Mutations at the interface between a nanobody and an ascorbate-specific EIIA protein

The surface covered by the nanobody lay on the EIIA component of the ascorbate-specific phosphotransferase system from Lacrimispora. It comprised a largely hydrophobic helix face and neighbouring loops that offered aromatic side chains and exposed backbone groups.

Target sequence: MSIINEKCIALRLDASDAQEGIVKAGQVLLQEGYIRQEYIDAMLKNFEKNGPYFAIAPGFAMPHARPEDGVIQSGISLITLKTPVPFGSSNDPVKLIMALATSSDNEHLEFMTKIAGILGKEQVIERLYQCMTADEAMSIINND

Starting nanobody: EVQLVESGGGLVQAGGSLRLSCVASGIDKRRVFRAWYRQPPGNERDWVATIFVRTTNEADSVKGRFTVSRDNAKNTLYLQMNSLEPEDTATYYCWDPFDDIWGQGTLVTVSS

Predicted starting complex, target first:
């Protein structure tokens, strides 16, 4: 069972900076009914306040906010950037962004566990970055 | 209830080393995401380092000098601080990002 909806995958997007990357990753969730606009605003405020702690692997960032900040249902998005951007950390530049929204502590733990599993796959960030279709990305996330 | 307790702070000369500990109680073992922050005297709290499972991330100001690690058996997060500079003087905090839980902090003073 996939933790990501195929429609929440958007590849090879333009972003001029980290903030635009976060917005675009969040807009994918917004468009599919997972979050309200206020959740995107909260992710941006979280980045400004708490720094790039969520850039958790080379080239990869997982922006998020709190359940009460406008999550409708739990889900993740995945975007890739044509041009990687700096977030301000040792894992720069970031080229793959996975926005995370969870509506409860239990779902939080479930999603974190699945994401940890994905990041444990060999060269997964580069493999996902090379994807040209959502189906390719789904295969790596679900099967590998 | 979930609690984070930092320890290992103290006075050290510039160029020295310290290892900070953050012991977690009441935390589910699946919580693999934690961070270190520091608050210099009279300043705002700044991000220092993060660990997610086995990957780490550091602020540019501490890259190459600070290392974060975890001991799962002791449910303890460590921050190894080497080549300390006076600018590293701060109260150091451990943070669980998703539950928004902070420890009480441990003071590090680096003298020249």

All structures were computed, and each effect came from comparing modelled interfaces rather than from measurement. Each design was built on and compared with the best so far, called the template. Numbering is sequential along each chain, and residues belong to the nanobody unless assigned to the target.

Design 1. The variant with V to T at position 53, in CDR2, was predicted to bind on par with the template. Both similarly sized residues rested against target A116, and the added hydroxyl found no partner on the target. The template was unchanged.

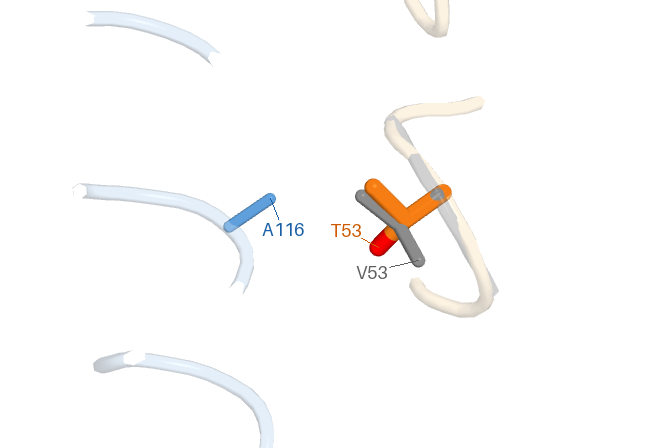
V to T at position 53 beside target A116, with the old side chain gray, the new one orange and target residues blue. Throughout, dashed lines are the polar contacts of just the one model drawn; the text goes by what most predictions agree on, which may be fewer bonds.

Design 2. With T to F at position 55, in CDR2, the nanobody performed better than the template in the model. A hydrogen bond to the backbone of target I56 gave way to ring packing against target A57 and L119, while F98 reached target L109. Covering this nonpolar patch was probably worth more than the bond. F55 was carried forward.

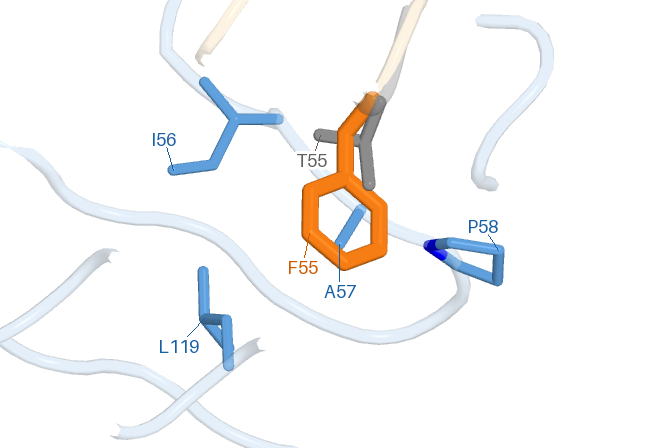
T to F at position 55, with target I56, A57, P58 and L119.

Design 3. With P to Y at position 97 and F to N at position 98, both in CDR3, the binder was expected to track the template closely. Y97 kept proline's contact with target Y53, added target H64, R66 and H108, and hydrogen-bonded to target A65 and R66. N98 retained only target L109, losing packing and a backbone bond. Gains and losses may have cancelled, and neither mutation was kept.

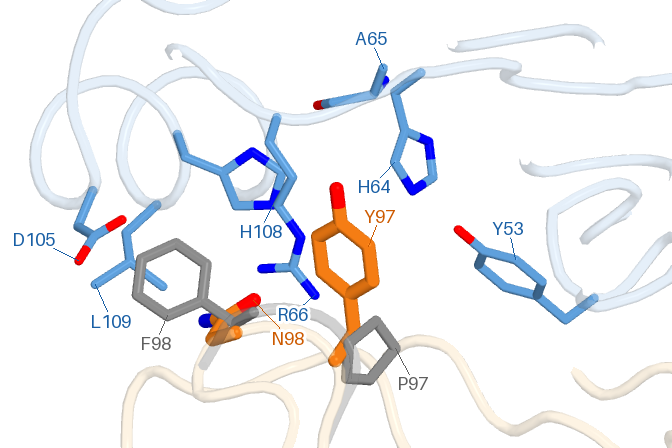
P to Y at position 97 and F to N at position 98, with target Y53, H64, R66 and L109.

Design 4. After E to Y at position 58, in CDR2, and F to L at position 98, predicted engagement with the target intensified. Y58 held target S90 through its backbone alone, giving up glutamate's side-chain bond. L98 exchanged target D105 and L109 for H64 and M112, a plausible fit for a flexible aliphatic group, while keeping its contacts with target H108 and R66. The contributions could not be separated, and both mutations entered the template.

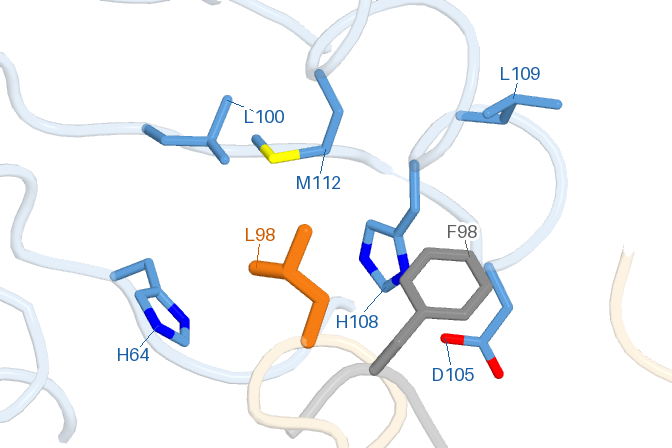
F to L at position 98, with target H64, D105, H108, L109 and M112.

Design 5. In the presence of D to R at position 99, in CDR3, modelled binding appeared unaffected. Aspartate had hydrogen-bonded to target H108 but lay near the like-charged target D105. Arginine removed both features and only grazed the surface, forming no salt bridge. The template stood.

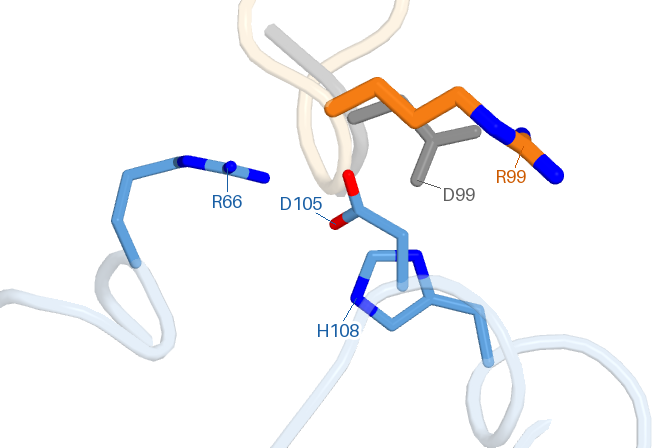
D to R at position 99, with target R66, D105 and H108.

Design 6. No effect on affinity was expected from F to Y at position 33, in CDR1, combined with L to D at position 98. Y33 reproduced phenylalanine's packing against target Y53, I56, M62 and M112. D98 lost target H64, R66 and M112 but hydrogen-bonded to target H108, perhaps in compensation. The pair was not retained.

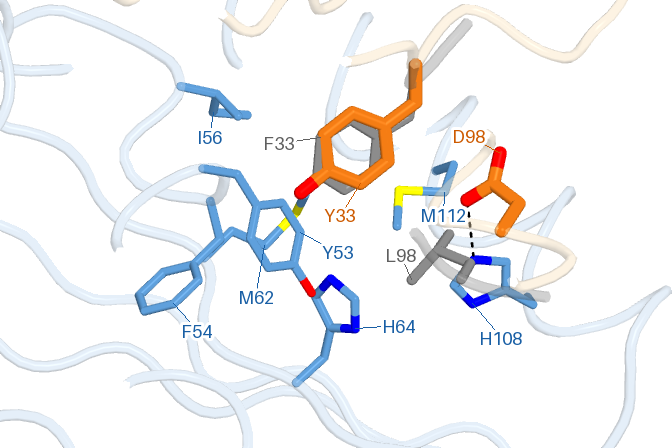
F to Y at position 33 and L to D at position 98, with target Y53, M62, H108 and M112.

Design 7. The variant with F to T at position 33 was predicted to bind more weakly than the template. Where the ring had lain among target Y53, I56, M62 and M112, threonine scarcely reached M112, and L98 also lost that methionine. A short, polar side chain probably left this hydrophobic hollow underfilled. F33 stayed.

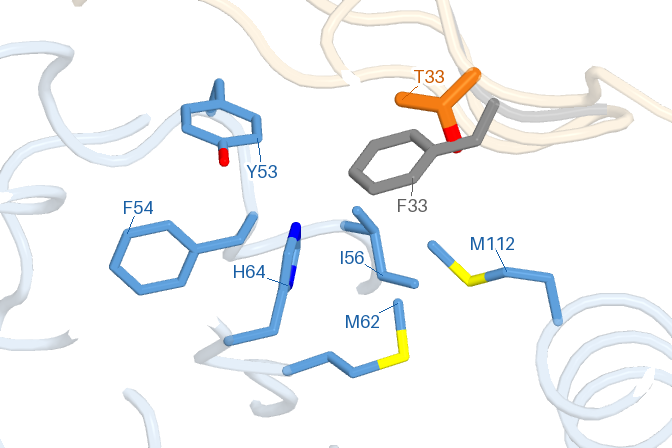
F to T at position 33, with target Y53, I56, M62 and M112.

Design 8. With T to K at position 50 and V to F at position 53, both in CDR2, the nanobody performed far worse than the template in the model. K50 kept threonine's contacts with target Y53 and added target A55 and I56, while F53 spread from target A116 onto M112 and T113. However, F33 lost target M62, F52 lost target L119, and N57 lost its bond to target S89. The added bulk, or a partly buried charge, may have disturbed the fit. Both were discarded.

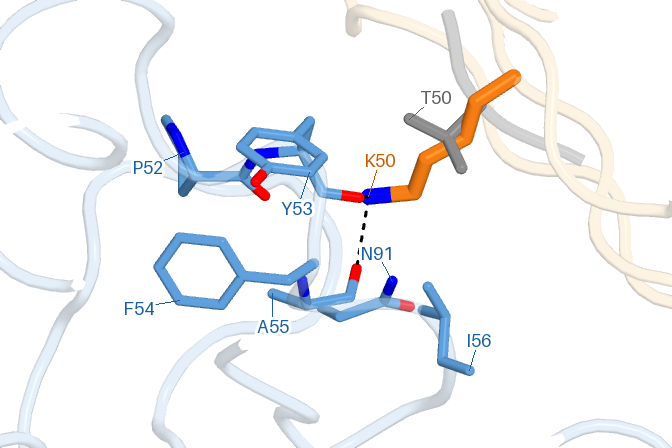
T to K at position 50, with target Y53, A55 and I56.

Design 9. With L to Y at position 98, the binder was expected to match the template closely. Tyrosine kept target M112 and gained L109, but left target H64, R66 and H108. F52, W95 and P97 also shed some packing. The contacts did not explain why these losses were tolerated, and L98 remained.

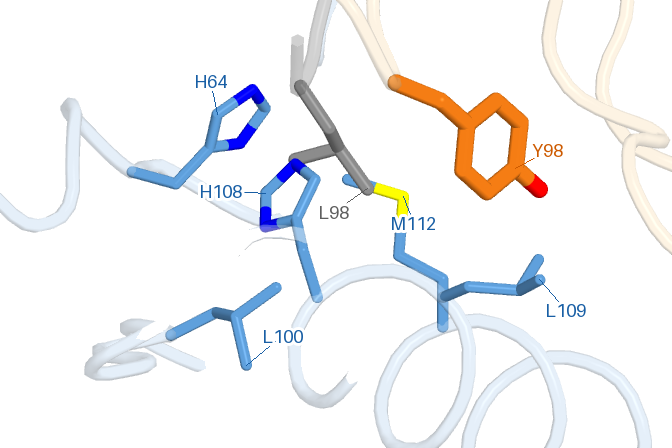
L to Y at position 98, with target H64, H108, L109 and M112.

Design 10. After V to T at position 32, in CDR1, and F to L at position 33, predicted engagement remained steady. Neither residue at position 32 made a lasting target contact. L33 packed only against target M112, losing the ring's other partners, yet its hydrophobic bulk may have sufficed where threonine's had not. The template was unchanged.

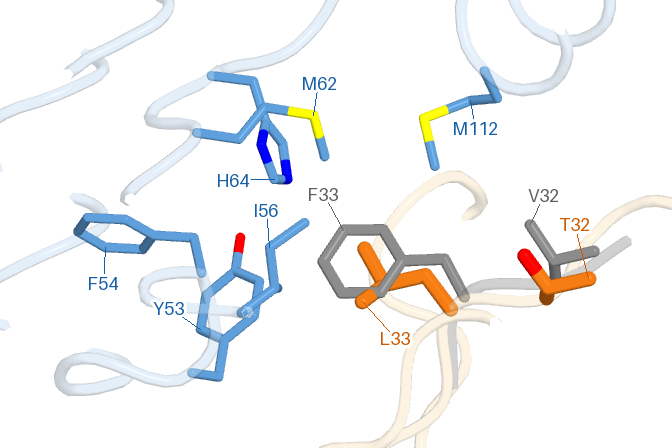
F to L at position 33 and V to T at position 32, with target Y53, M62 and M112.

Design 11. In the presence of F to Y at position 33 and N to G at position 57, in CDR2, modelled binding appeared enhanced. Y33 lost target I56 but kept the remaining packing and hydrogen-bonded to target H64. G57 gave up asparagine's bonds to target A55, S89 and S90 and its packing on N91. Glycine may have let the loops settle together, but Y33 had brought no gain in design 6, and neither mutation could be credited alone. Both were carried forward.

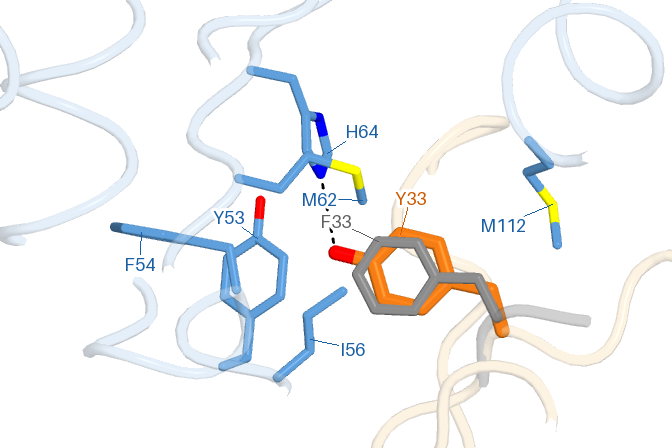
F to Y at position 33, with target Y53, M62, H64 and M112.

Design 12. The predicted effect on affinity of F to I at position 52, in CDR2, was detrimental. Phenylalanine had spanned target I56, M62, M112, I115, A116 and L119, whereas isoleucine reached only I56 and M112. Y33 and L98 also lost packing. Hydrophobicity alone seemed insufficient without the ring's breadth, and F52 stayed.

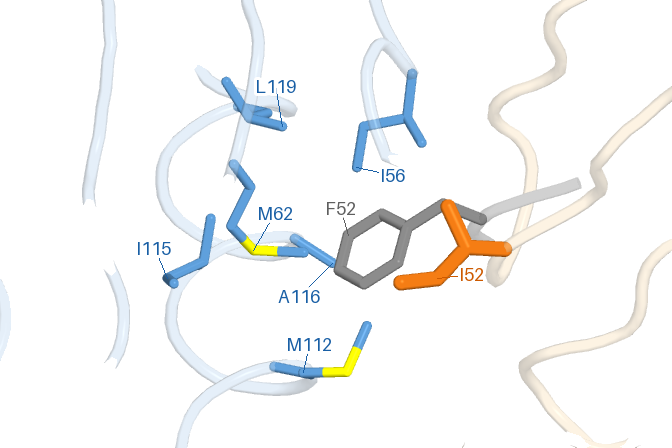
F to I at position 52, with target I56, M62, M112, I115, A116 and L119.

Design 13. The variant with R to T at position 30, in CDR1, was predicted to bind about as well as the template. Arginine had leaned on target L109, while threonine merely brushed target H108. This peripheral packing apparently mattered little, and the mutation was not adopted.

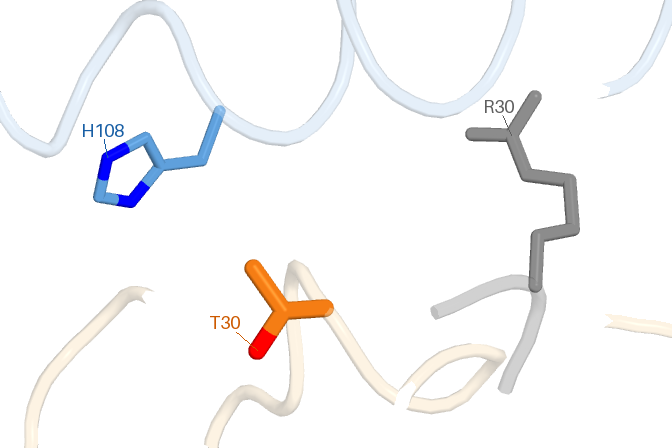
R to T at position 30 near target H108, with the old binder laid onto the new pose.

Design 14. With L to D at position 98 and D to R at position 99, modelled performance was level with the template. D98 kept the backbone bond to target R66 and took over the hydrogen bond to target H108, but lost packing on target H64 and M112. R99 only skimmed target R66, and Y33 lost its bond to target H64. Relieved repulsion from target D105 may have offset the losses. Neither mutation was kept.

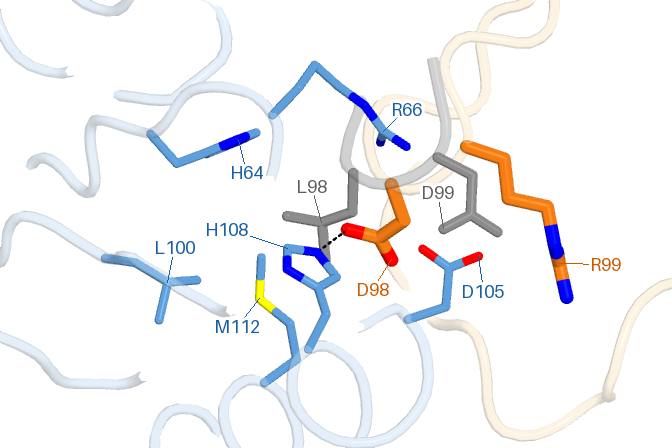
L to D at position 98 and D to R at position 99, with target R66, D105 and H108.

Design 15. With G to W at position 57 and L to I at position 98, the binder was expected to fall far short of the template. Unlike glycine, tryptophan made extensive contacts along target P52 to I56 and with N91. I98 shifted from target H64 and M112 to D105 and L109. Meanwhile, Y33 lost target M62, and F52 lost target I115 and L119. Because position 98 had tolerated varied residues, crowding by tryptophan was the likelier cause, though it was not tested alone. Both were discarded.

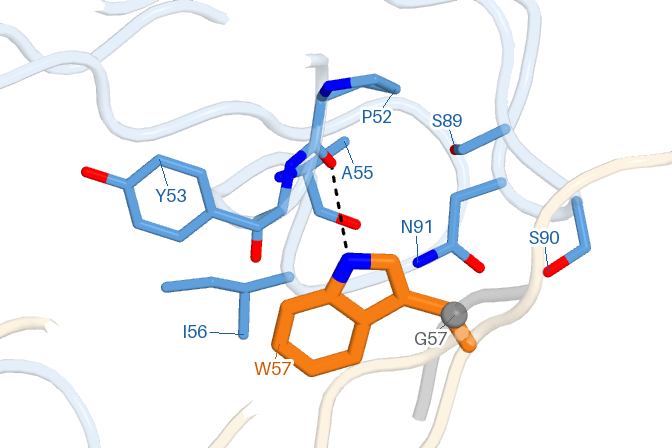
G to W at position 57, with target P52, Y53, A55, I56 and N91.

Design 16. After D to K at position 28, in CDR1, and V to Y at position 53, predicted engagement held steady. K28 lost aspartate's contact with target L109. Where valine had grazed target A116, tyrosine packed against it and hydrogen-bonded to target T113, though F52, L98 and D99 each lost a contact. An aromatic ring could apparently fit here, pointing tentatively to K50 as the problem in design 8. The template stood.

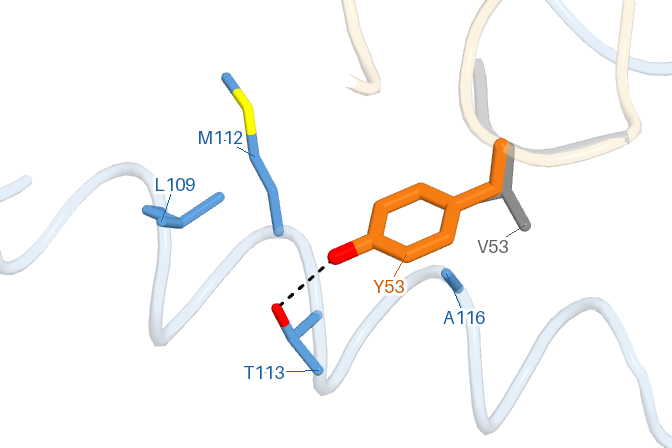
V to Y at position 53, with target T113 and A116.

Design 17. In the presence of G to A at position 57, modelled binding appeared unaffected. Like glycine, alanine only lightly touched target A55, S89, S90 and N91, suggesting room for a methyl group. G57 was retained.

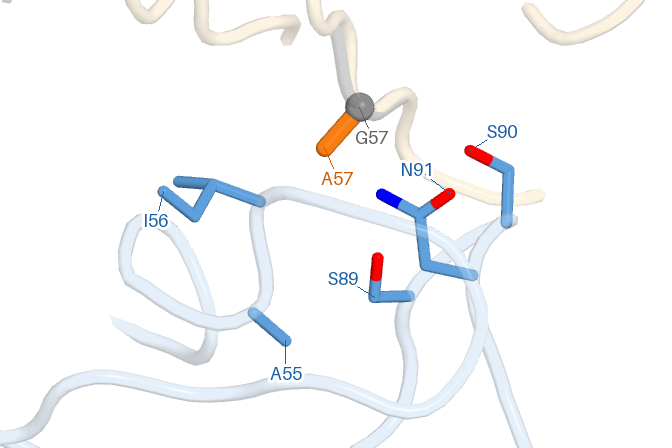
G to A at position 57, with target A55, S89, S90 and N91.

Design 11 was the best overall, with a confidently predicted interface and far better computed binding than the starting nanobody. It carried Y33, F55, G57, Y58 and L98.

Final nanobody: EVQLVESGGGLVQAGGSLRLSCVASGIDKRRVYRAWYRQPPGNERDWVATIFVRFTGYADSVKGRFTVSRDNAKNTLYLQMNSLEPEDTATYYCWDPLDDIWGQGTLVTVSS

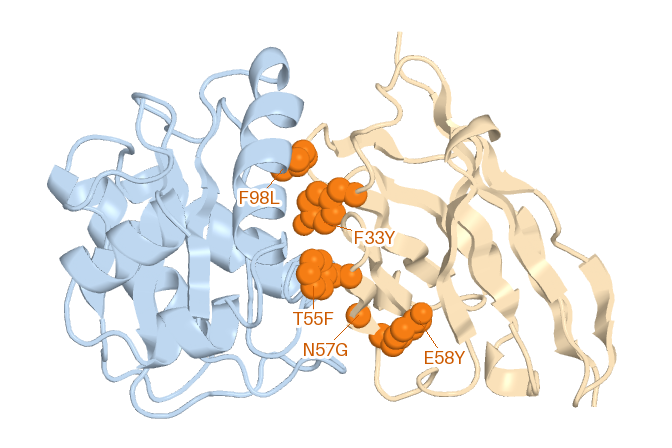
The final complex, with the target pale blue, the binder pale orange and side chains that differ from the start shown as orange spheres.

For this target, the predictions favored broad hydrophobic cover: F52 across target I56, M62 and the helix from M112 to L119, with F55 extending onto target A57 and L119. Position 33 suited a sizeable hydrophobic side chain, with tyrosine also able to bond to target H64. Position 57 suited glycine or alanine, and position 50 was best left as threonine, bonded to the backbone of target Y53. Y58 and L98 were favored as a pair, although position 98 accepted varied chemistry. Y37, W47 and W95 covered target N50, P52 and Y53 but were never varied, while changes at positions 30 and 99 made little difference. The predictions argued against shrinking F52, against a small polar residue at position 33 and, less certainly, against lysine at position 50 or tryptophan at position 57, whose extra contacts came with losses in the central hydrophobic packing.